Engineer: The target is the probable delta subunit of cGMP 3',5'-cyclic phosphodiesterase, and the design is a 93-residue minibinder.

Target sequence: MGTDDVAKSEKIREGFQINWLILRDADTGKILWQENKDFSCPDVEHEARVPIKILDLRAVSREINFSTVEAMENFRLDQKVLFKGRIMEEWFFEMGWVSPNTTNTWQSTIEAAPESQMMPAKVLNGNVTIETSFFDGETLISKSVVRLYYI

Starting binder: DLRDEVRRLVLDAVRALRRERRRRGRRPRASDERILDRLKEQIKEKIKSFPNVESVDVSFRKRGGRLMLQVKIFYKEKGSDDWSTAAYQIFVN

Folding the sequences together gives this model.
Amino acid sequence: MGTDDVAKSEKIREGFQINWLILRDADTGKILWQENKDFSCPDVEHEARVPIKILDLRAVSREINFSTVEAMENFRLDQKVLFKGRIMEEWFFEMGWVSPNTTNTWQSTIEAAPESQMMPAKVLNGNVTIETSFFDGETLISKSVVRLYYI
Amino acid sequence: DLRDEVRRLVLDAVRALRRERRRRGRRPRASDERILDRLKEQIKEKIKSFPNVESVDVSFRKRGGRLMLQVKIFYKEKGSDDWSTAAYQIFVN
């Protein structure tokens, strides 16, 4: 990463924040879990305590509400889902262009695969981390880690 | 509310697409592209009919071997002079 890329990354990061994150039952729209904190902050391992029943849902909707000062040409996320440090899944989400000085809602719906095998909540609890890299195109804005607990 | 209606529309559309693709698994790829184009137009027209929607972008994208429907709307919230963006994504497979 060159000096210009570092300055660009820092400028975008300075003006970027996640305001809240919501998980919903995608079929009913009912809020299952919500936190009003900046899950993009890289300085800590975040924790999310989600209801066990999320593991049984056909579809879960994730809403990210975020604000940005800088325009972004291709806002995107690369997410790794790890179990005990081993990558189990990778997901790629692109929002594309984002206007400067806006607050935006980004909703992604993820459906359970019919053939997928779910480990018990007891096994998953505290052993799943989600590493998210936030990008504008190829410019890294932030990288964060969230540890999941099923309650 | 507009976001709830769009969420439902997108989910229903992809579930219908999955059912159609299962039926057509015995058919050529050209038929699949026509179904995707038709679905995009149907989604776009439905969302354009909602009040306060300025524009709608509907696309199918392929990333990491997965097909994704993306719907992006530009709209004004009630009581706001500012434009808002909402994006909706769901994987077909």

Where does the binder sit?

Analyst: Its third strand pairs with the target's strand at T105 to T109, beside target E94, M95 and W106. Its first helix lies against the target loop holding A26 and D27. All structures and outcomes here are computed predictions, with no affinity measured.

Engineer: Each round mutates the incumbent, the best binder so far. Is R66V a help, a hindrance or neither?

Analyst: A large predicted hindrance. R66, on the binder's second strand, lies against target W91, while valine finds no lasting partner. The lost reach or charge probably matters. The start remains the incumbent.

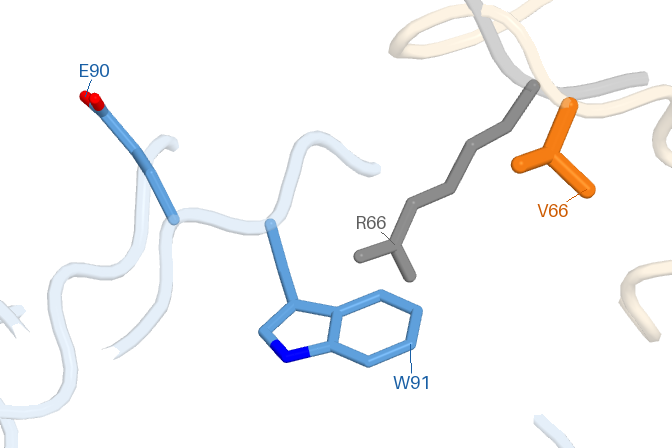
R66V near target E90 and W91, with the old side chain gray, the new one orange and target residues blue. Each close-up shows one of several predicted models, with close polar atoms joined by dashes; only those that persist from model to model count as bonds in the text.

Engineer: Do R7A, A86G and Q89H together make it stick better?

Analyst: No, predicted binding is much worse, so they are dropped. In the helix, alanine loses R7's hydrogen bond to the target's A26 backbone. On the third strand, H89 keeps most of glutamine's contacts but loses the hydrogen bond to target S108, and position 86 only grazes the target either way. No one mutation can be blamed.

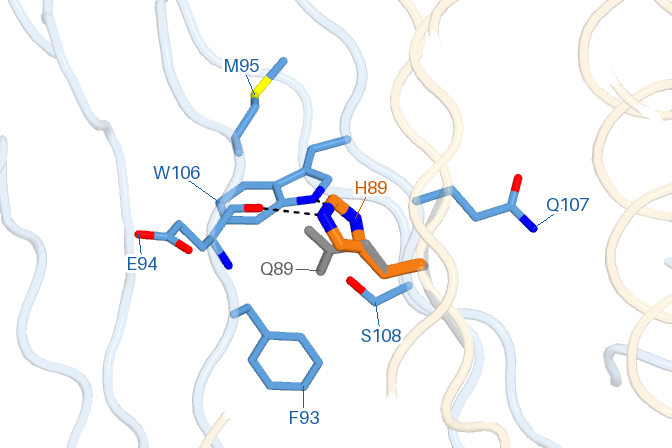
Q89H among target E94, W106 and S108.

Engineer: Would R66K, A87E and I90T count as affinity-maturing?

Analyst: No, they sharply erode predicted affinity and are discarded. Binder K66 gains a salt bridge to target E111, and T90 hydrogen-bonds to target Q107 and T109. But binder E87 loses alanine's contact with target W106 and puts a charge against target M95, a plausible cost in such a greasy spot.

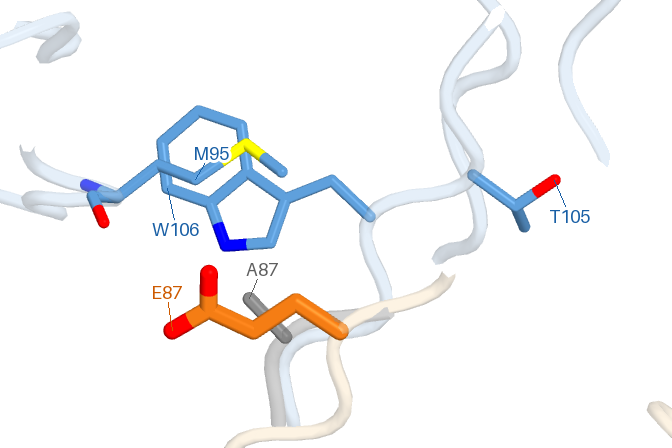
A87E beside target M95, T105 and W106.

Engineer: Does R66W make the association less stable?

Analyst: Yes, far less stable in the prediction, so the incumbent stays. Arginine rests on target W91, but the tryptophan variant cannot be placed reliably, leaving no new contacts to interpret. Bulk alone seems no substitute for arginine.

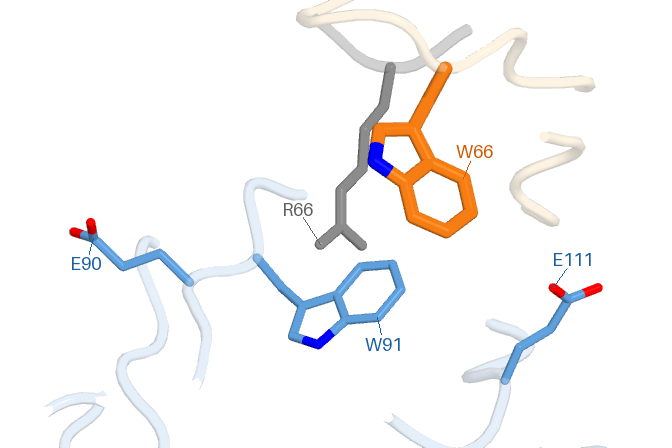
R66W near target E90, W91 and E111.

Engineer: Does I90R improve or worsen binding?

Analyst: It improves predicted binding and becomes the incumbent. Isoleucine, on the third strand, sits against target T109 and E111. Arginine hydrogen-bonds to T109, touches Q107 and reaches the A26 backbone, which binder R7 releases. The pose shifts, and binder R66 now forms a salt bridge with target E111. A long hydrogen-bond donor apparently suits this polar patch.

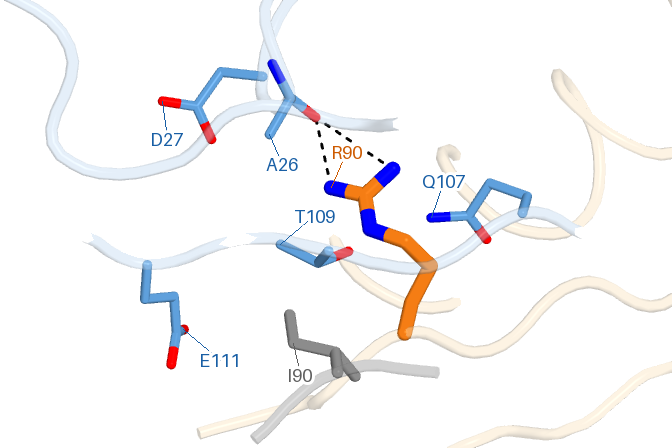
I90R with target A26, Q107, T109 and E111.

Engineer: Tell me what R15P, R66H and R90E do to affinity.

Analyst: They lower predicted affinity greatly and are not kept. Proline loses binder R15's hydrogen bond to the target's D27 backbone and may distort the helix. Histidine gives up the bridge to target E111. Glutamate holds target T109 but cannot donate a hydrogen bond to the A26 backbone. Any of these could contribute.

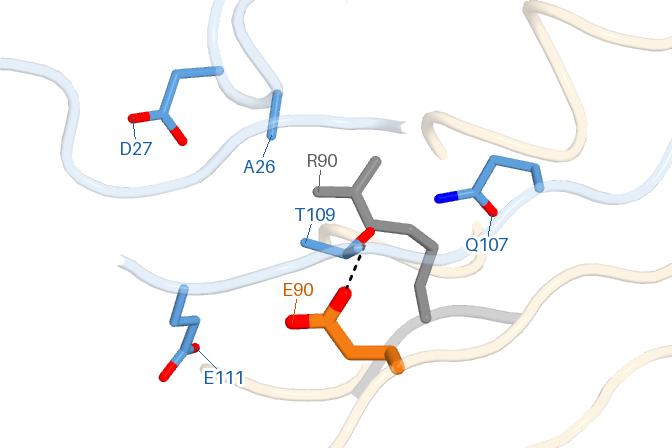
R90E near target A26, D27 and T109.

Engineer: What is your verdict on M68Q, K72R and A87V?

Analyst: A predicted help, and this is the new incumbent. Binder V87 touches both M95 and W106 of the target, where the previous incumbent's alanine touches only M95. On the second strand, arginine keeps lysine's hydrogen bond to the target's M95 backbone and adds one to that of W97. Position 68 has no lasting contact before or after. Snugger packing and the added bond are plausible reasons, but the credit belongs to the set.

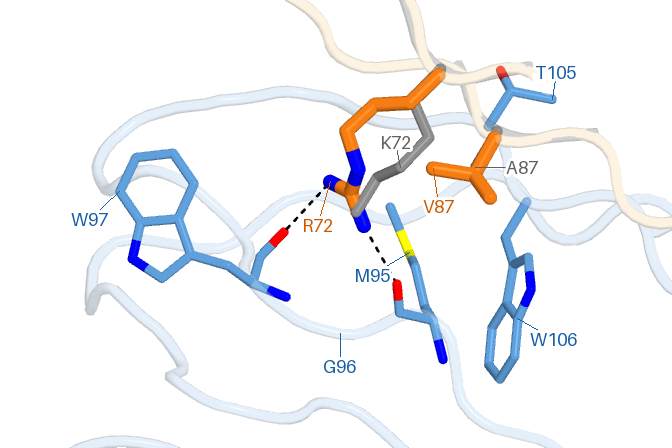
A87V and K72R beside target M95, W97 and W106.

Engineer: Do R7W, G64M and Q89D make it stick better?

Analyst: No, predicted binding is worse, and the incumbent holds. Tryptophan spreads over the target around R24 and A26 but forfeits binder R7's salt bridge to target E63. M64, in a binder loop, just brushes target F92. Aspartate loses binder Q89's hydrogen bond to the target's E94 backbone. The broader contact does not rescue the combination.

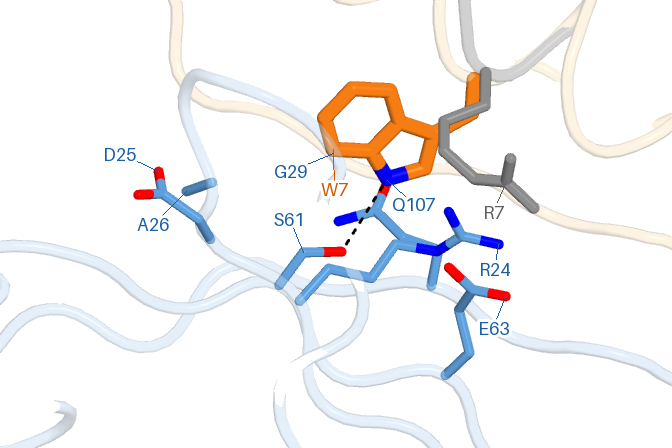
R7W among target R24, A26, S61 and E63.

Engineer: Are R24A, G64M and S84L affinity-maturing?

Analyst: No, they erode predicted affinity and are set aside. The binder's position 24, in the helix, stays clear of the target, and M64 again skims target F92. On the third strand, leucine replaces serine's hydrogen bond to the target's T103 backbone with simple packing. That exchange could be costly, as could losing a flexible loop glycine.

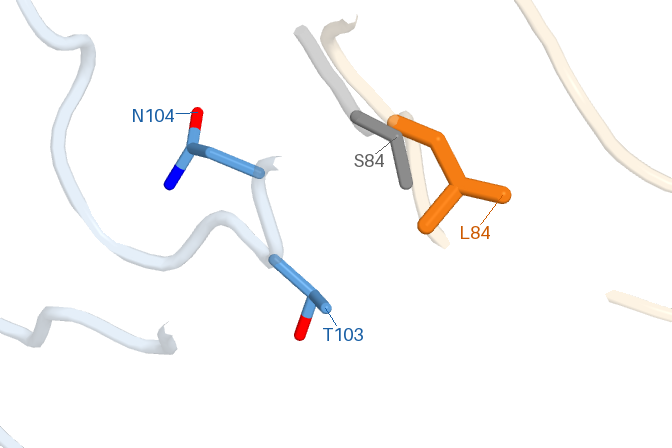
S84L beside target T103 and N104.

Engineer: Do R7I, R90L and F91H destabilize the association?

Analyst: Yes, severely in the prediction, so none is carried forward. Binder I7 and L90 both settle against target Q107, giving up R7's bridge to target E63 and R90's hydrogen bonds to target A26 and T109. Binder H91 only grazes target E111, where phenylalanine has no lasting contact. The lost polar links are the likeliest explanation.

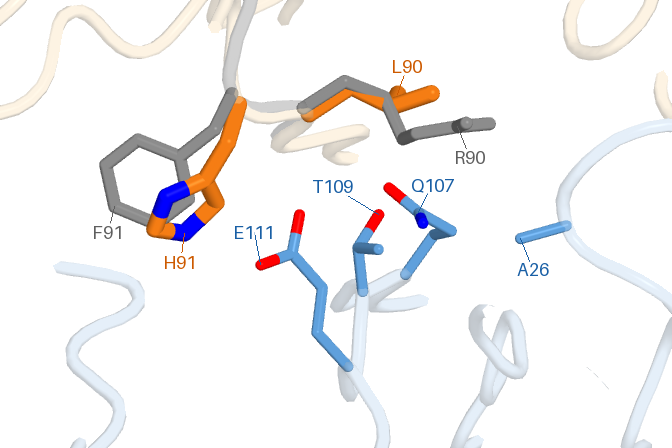
R90L and F91H near target A26, Q107, T109 and E111.

Engineer: Do R66Y, F74V and V87L improve or worsen binding?

Analyst: They worsen predicted binding greatly and are dropped. Tyrosine loses the bridge to target E111, and valine loses binder F74's faint touch on target S99. Binder L87 keeps valine's contacts, though binder R72 lets go of target W97. Position 66 is again a suspect, but it is not isolated here.

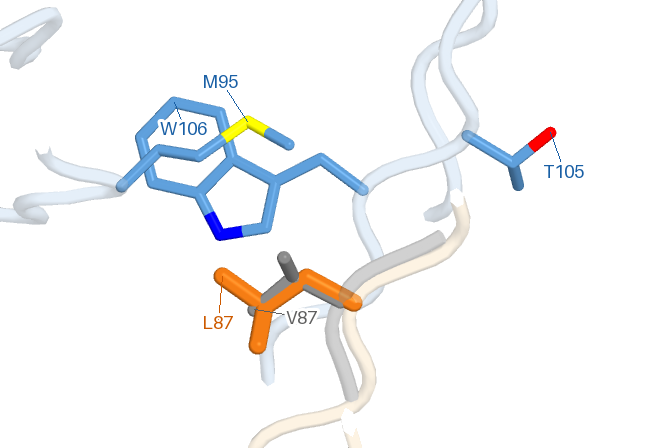
V87L against target M95, T105 and W106.

Engineer: What does Q89D alone do to affinity?

Analyst: It lowers predicted affinity, so glutamine stays. Aspartate keeps the hydrogen bond to target W106 and adds one to S108, but loses the E94 backbone. It is shorter, lacks glutamine's amide donor and brings negative charge near an acidic residue, which may explain the decline. This mutation could account for the loss alongside R7W and G64M too.

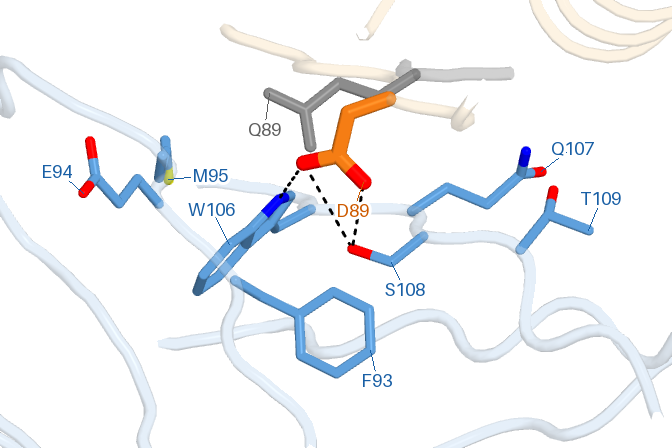
Q89D among target E94, W106, S108 and T109.

Engineer: Is R24A alone a help or a hindrance?

Analyst: Neither, in the prediction, and it is not adopted. Arginine and alanine both lack lasting target contacts at this binder position. That points to G64M, S84L or their combination as the trouble in the round they share.

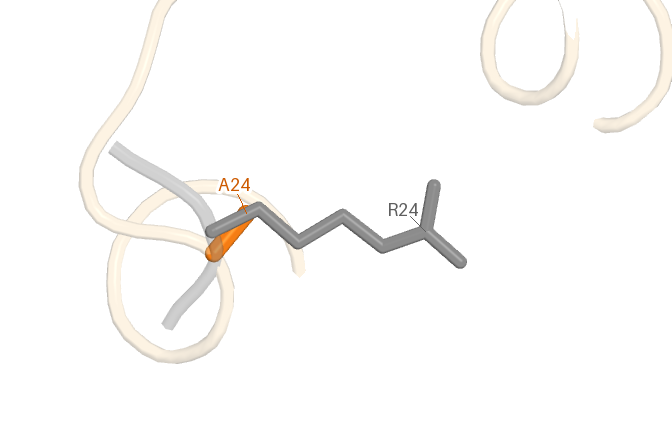
R24A on the binder, with no target residue close enough to draw.

Engineer: Does F91W make it stick better?

Analyst: No, predicted binding stays roughly where it is, and so does the incumbent. In the current pose, this third-strand phenylalanine has no lasting partner, and the larger ring merely skims target E111.

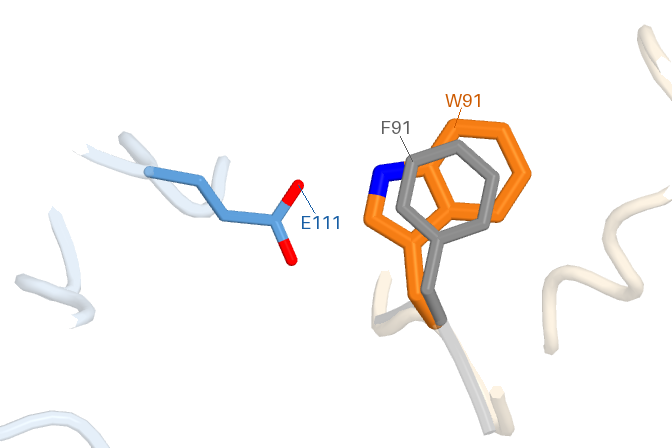
F91W near target E111.

Engineer: Would R26I be affinity-maturing?

Analyst: No, predicted affinity stays about flat, and arginine is retained. This binder loop position engages the target with neither side chain, which probably explains its tolerance.

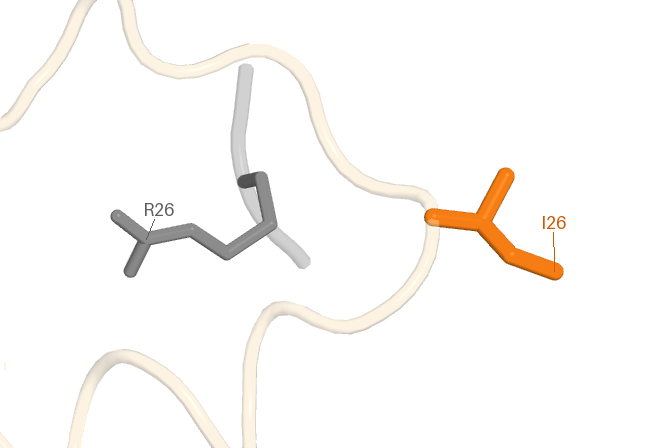
R26I with the old binder laid onto the new pose and no target residue close enough to draw.

Engineer: Do R15Y, R18H and Q89Y make the association less stable?

Analyst: Yes, much less stable as modelled, and they are rejected. Binder Y15 keeps the hydrogen bond to the target's D27 backbone, and H18 removes a positive charge near target R58. But binder Y89 rests on target Q107 and loses glutamine's bonds to E94 and W106. That is a likely cost, though the effects cannot be separated.

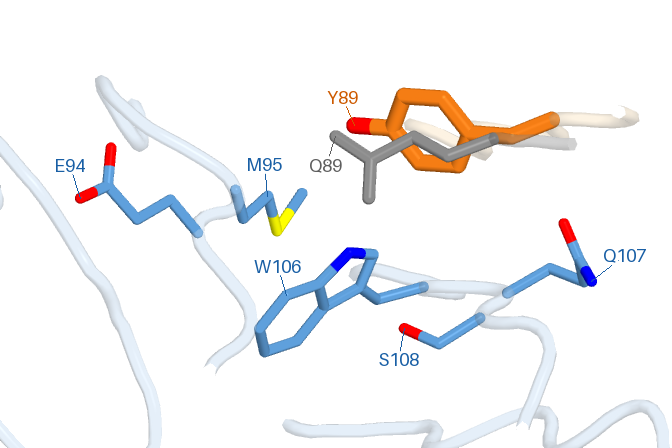
Q89Y among target E94, W106 and Q107.

Engineer: Which design comes out best overall?

Analyst: The one carrying I90R, M68Q, K72R and A87V. Its predicted binding is far better than the start's, and its interface is modelled with confidence.

Final binder: DLRDEVRRLVLDAVRALRRERRRRGRRPRASDERILDRLKEQIKEKIKSFPNVESVDVSFRKRGGRLQLQVRIFYKEKGSDDWSTAVYQRFVN

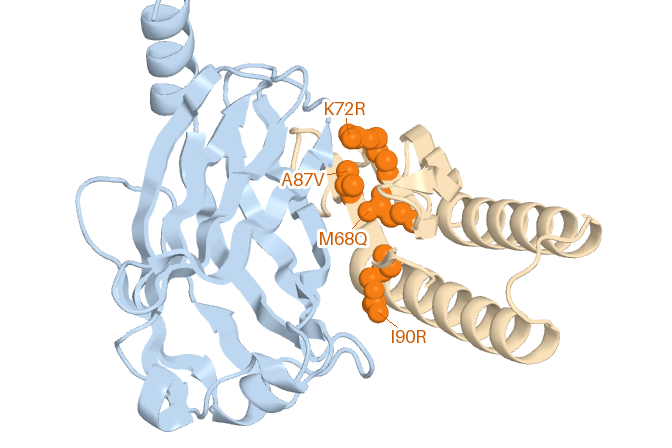
The final complex, target pale blue and binder pale orange, with side chains that differ from the start as orange spheres.

Engineer: So what does this target want from a binder?

Analyst: The predictions favor a strand paired along target T105 to Q107, flanked by long hydrogen-bond donors. Single mutations give the clearest support to arginine at binder 90, reaching target A26 and T109; glutamine at 89, linking the target's E94 backbone and W106; and arginine at 66, which ends up bridging to target E111.

Grouped mutations more tentatively favor valine at binder 87 against target M95 and W106, arginine at 72 for the target's M95 and W97 backbone, and arginine at 7 for target E63. The predictions argue against valine or tryptophan at 66 and aspartate at 89 and, less directly, against acids at 87 or 90 and trading polar links for greasy contact. The mutations tried alone at binder 24, 26 and 91 offer no predicted gain.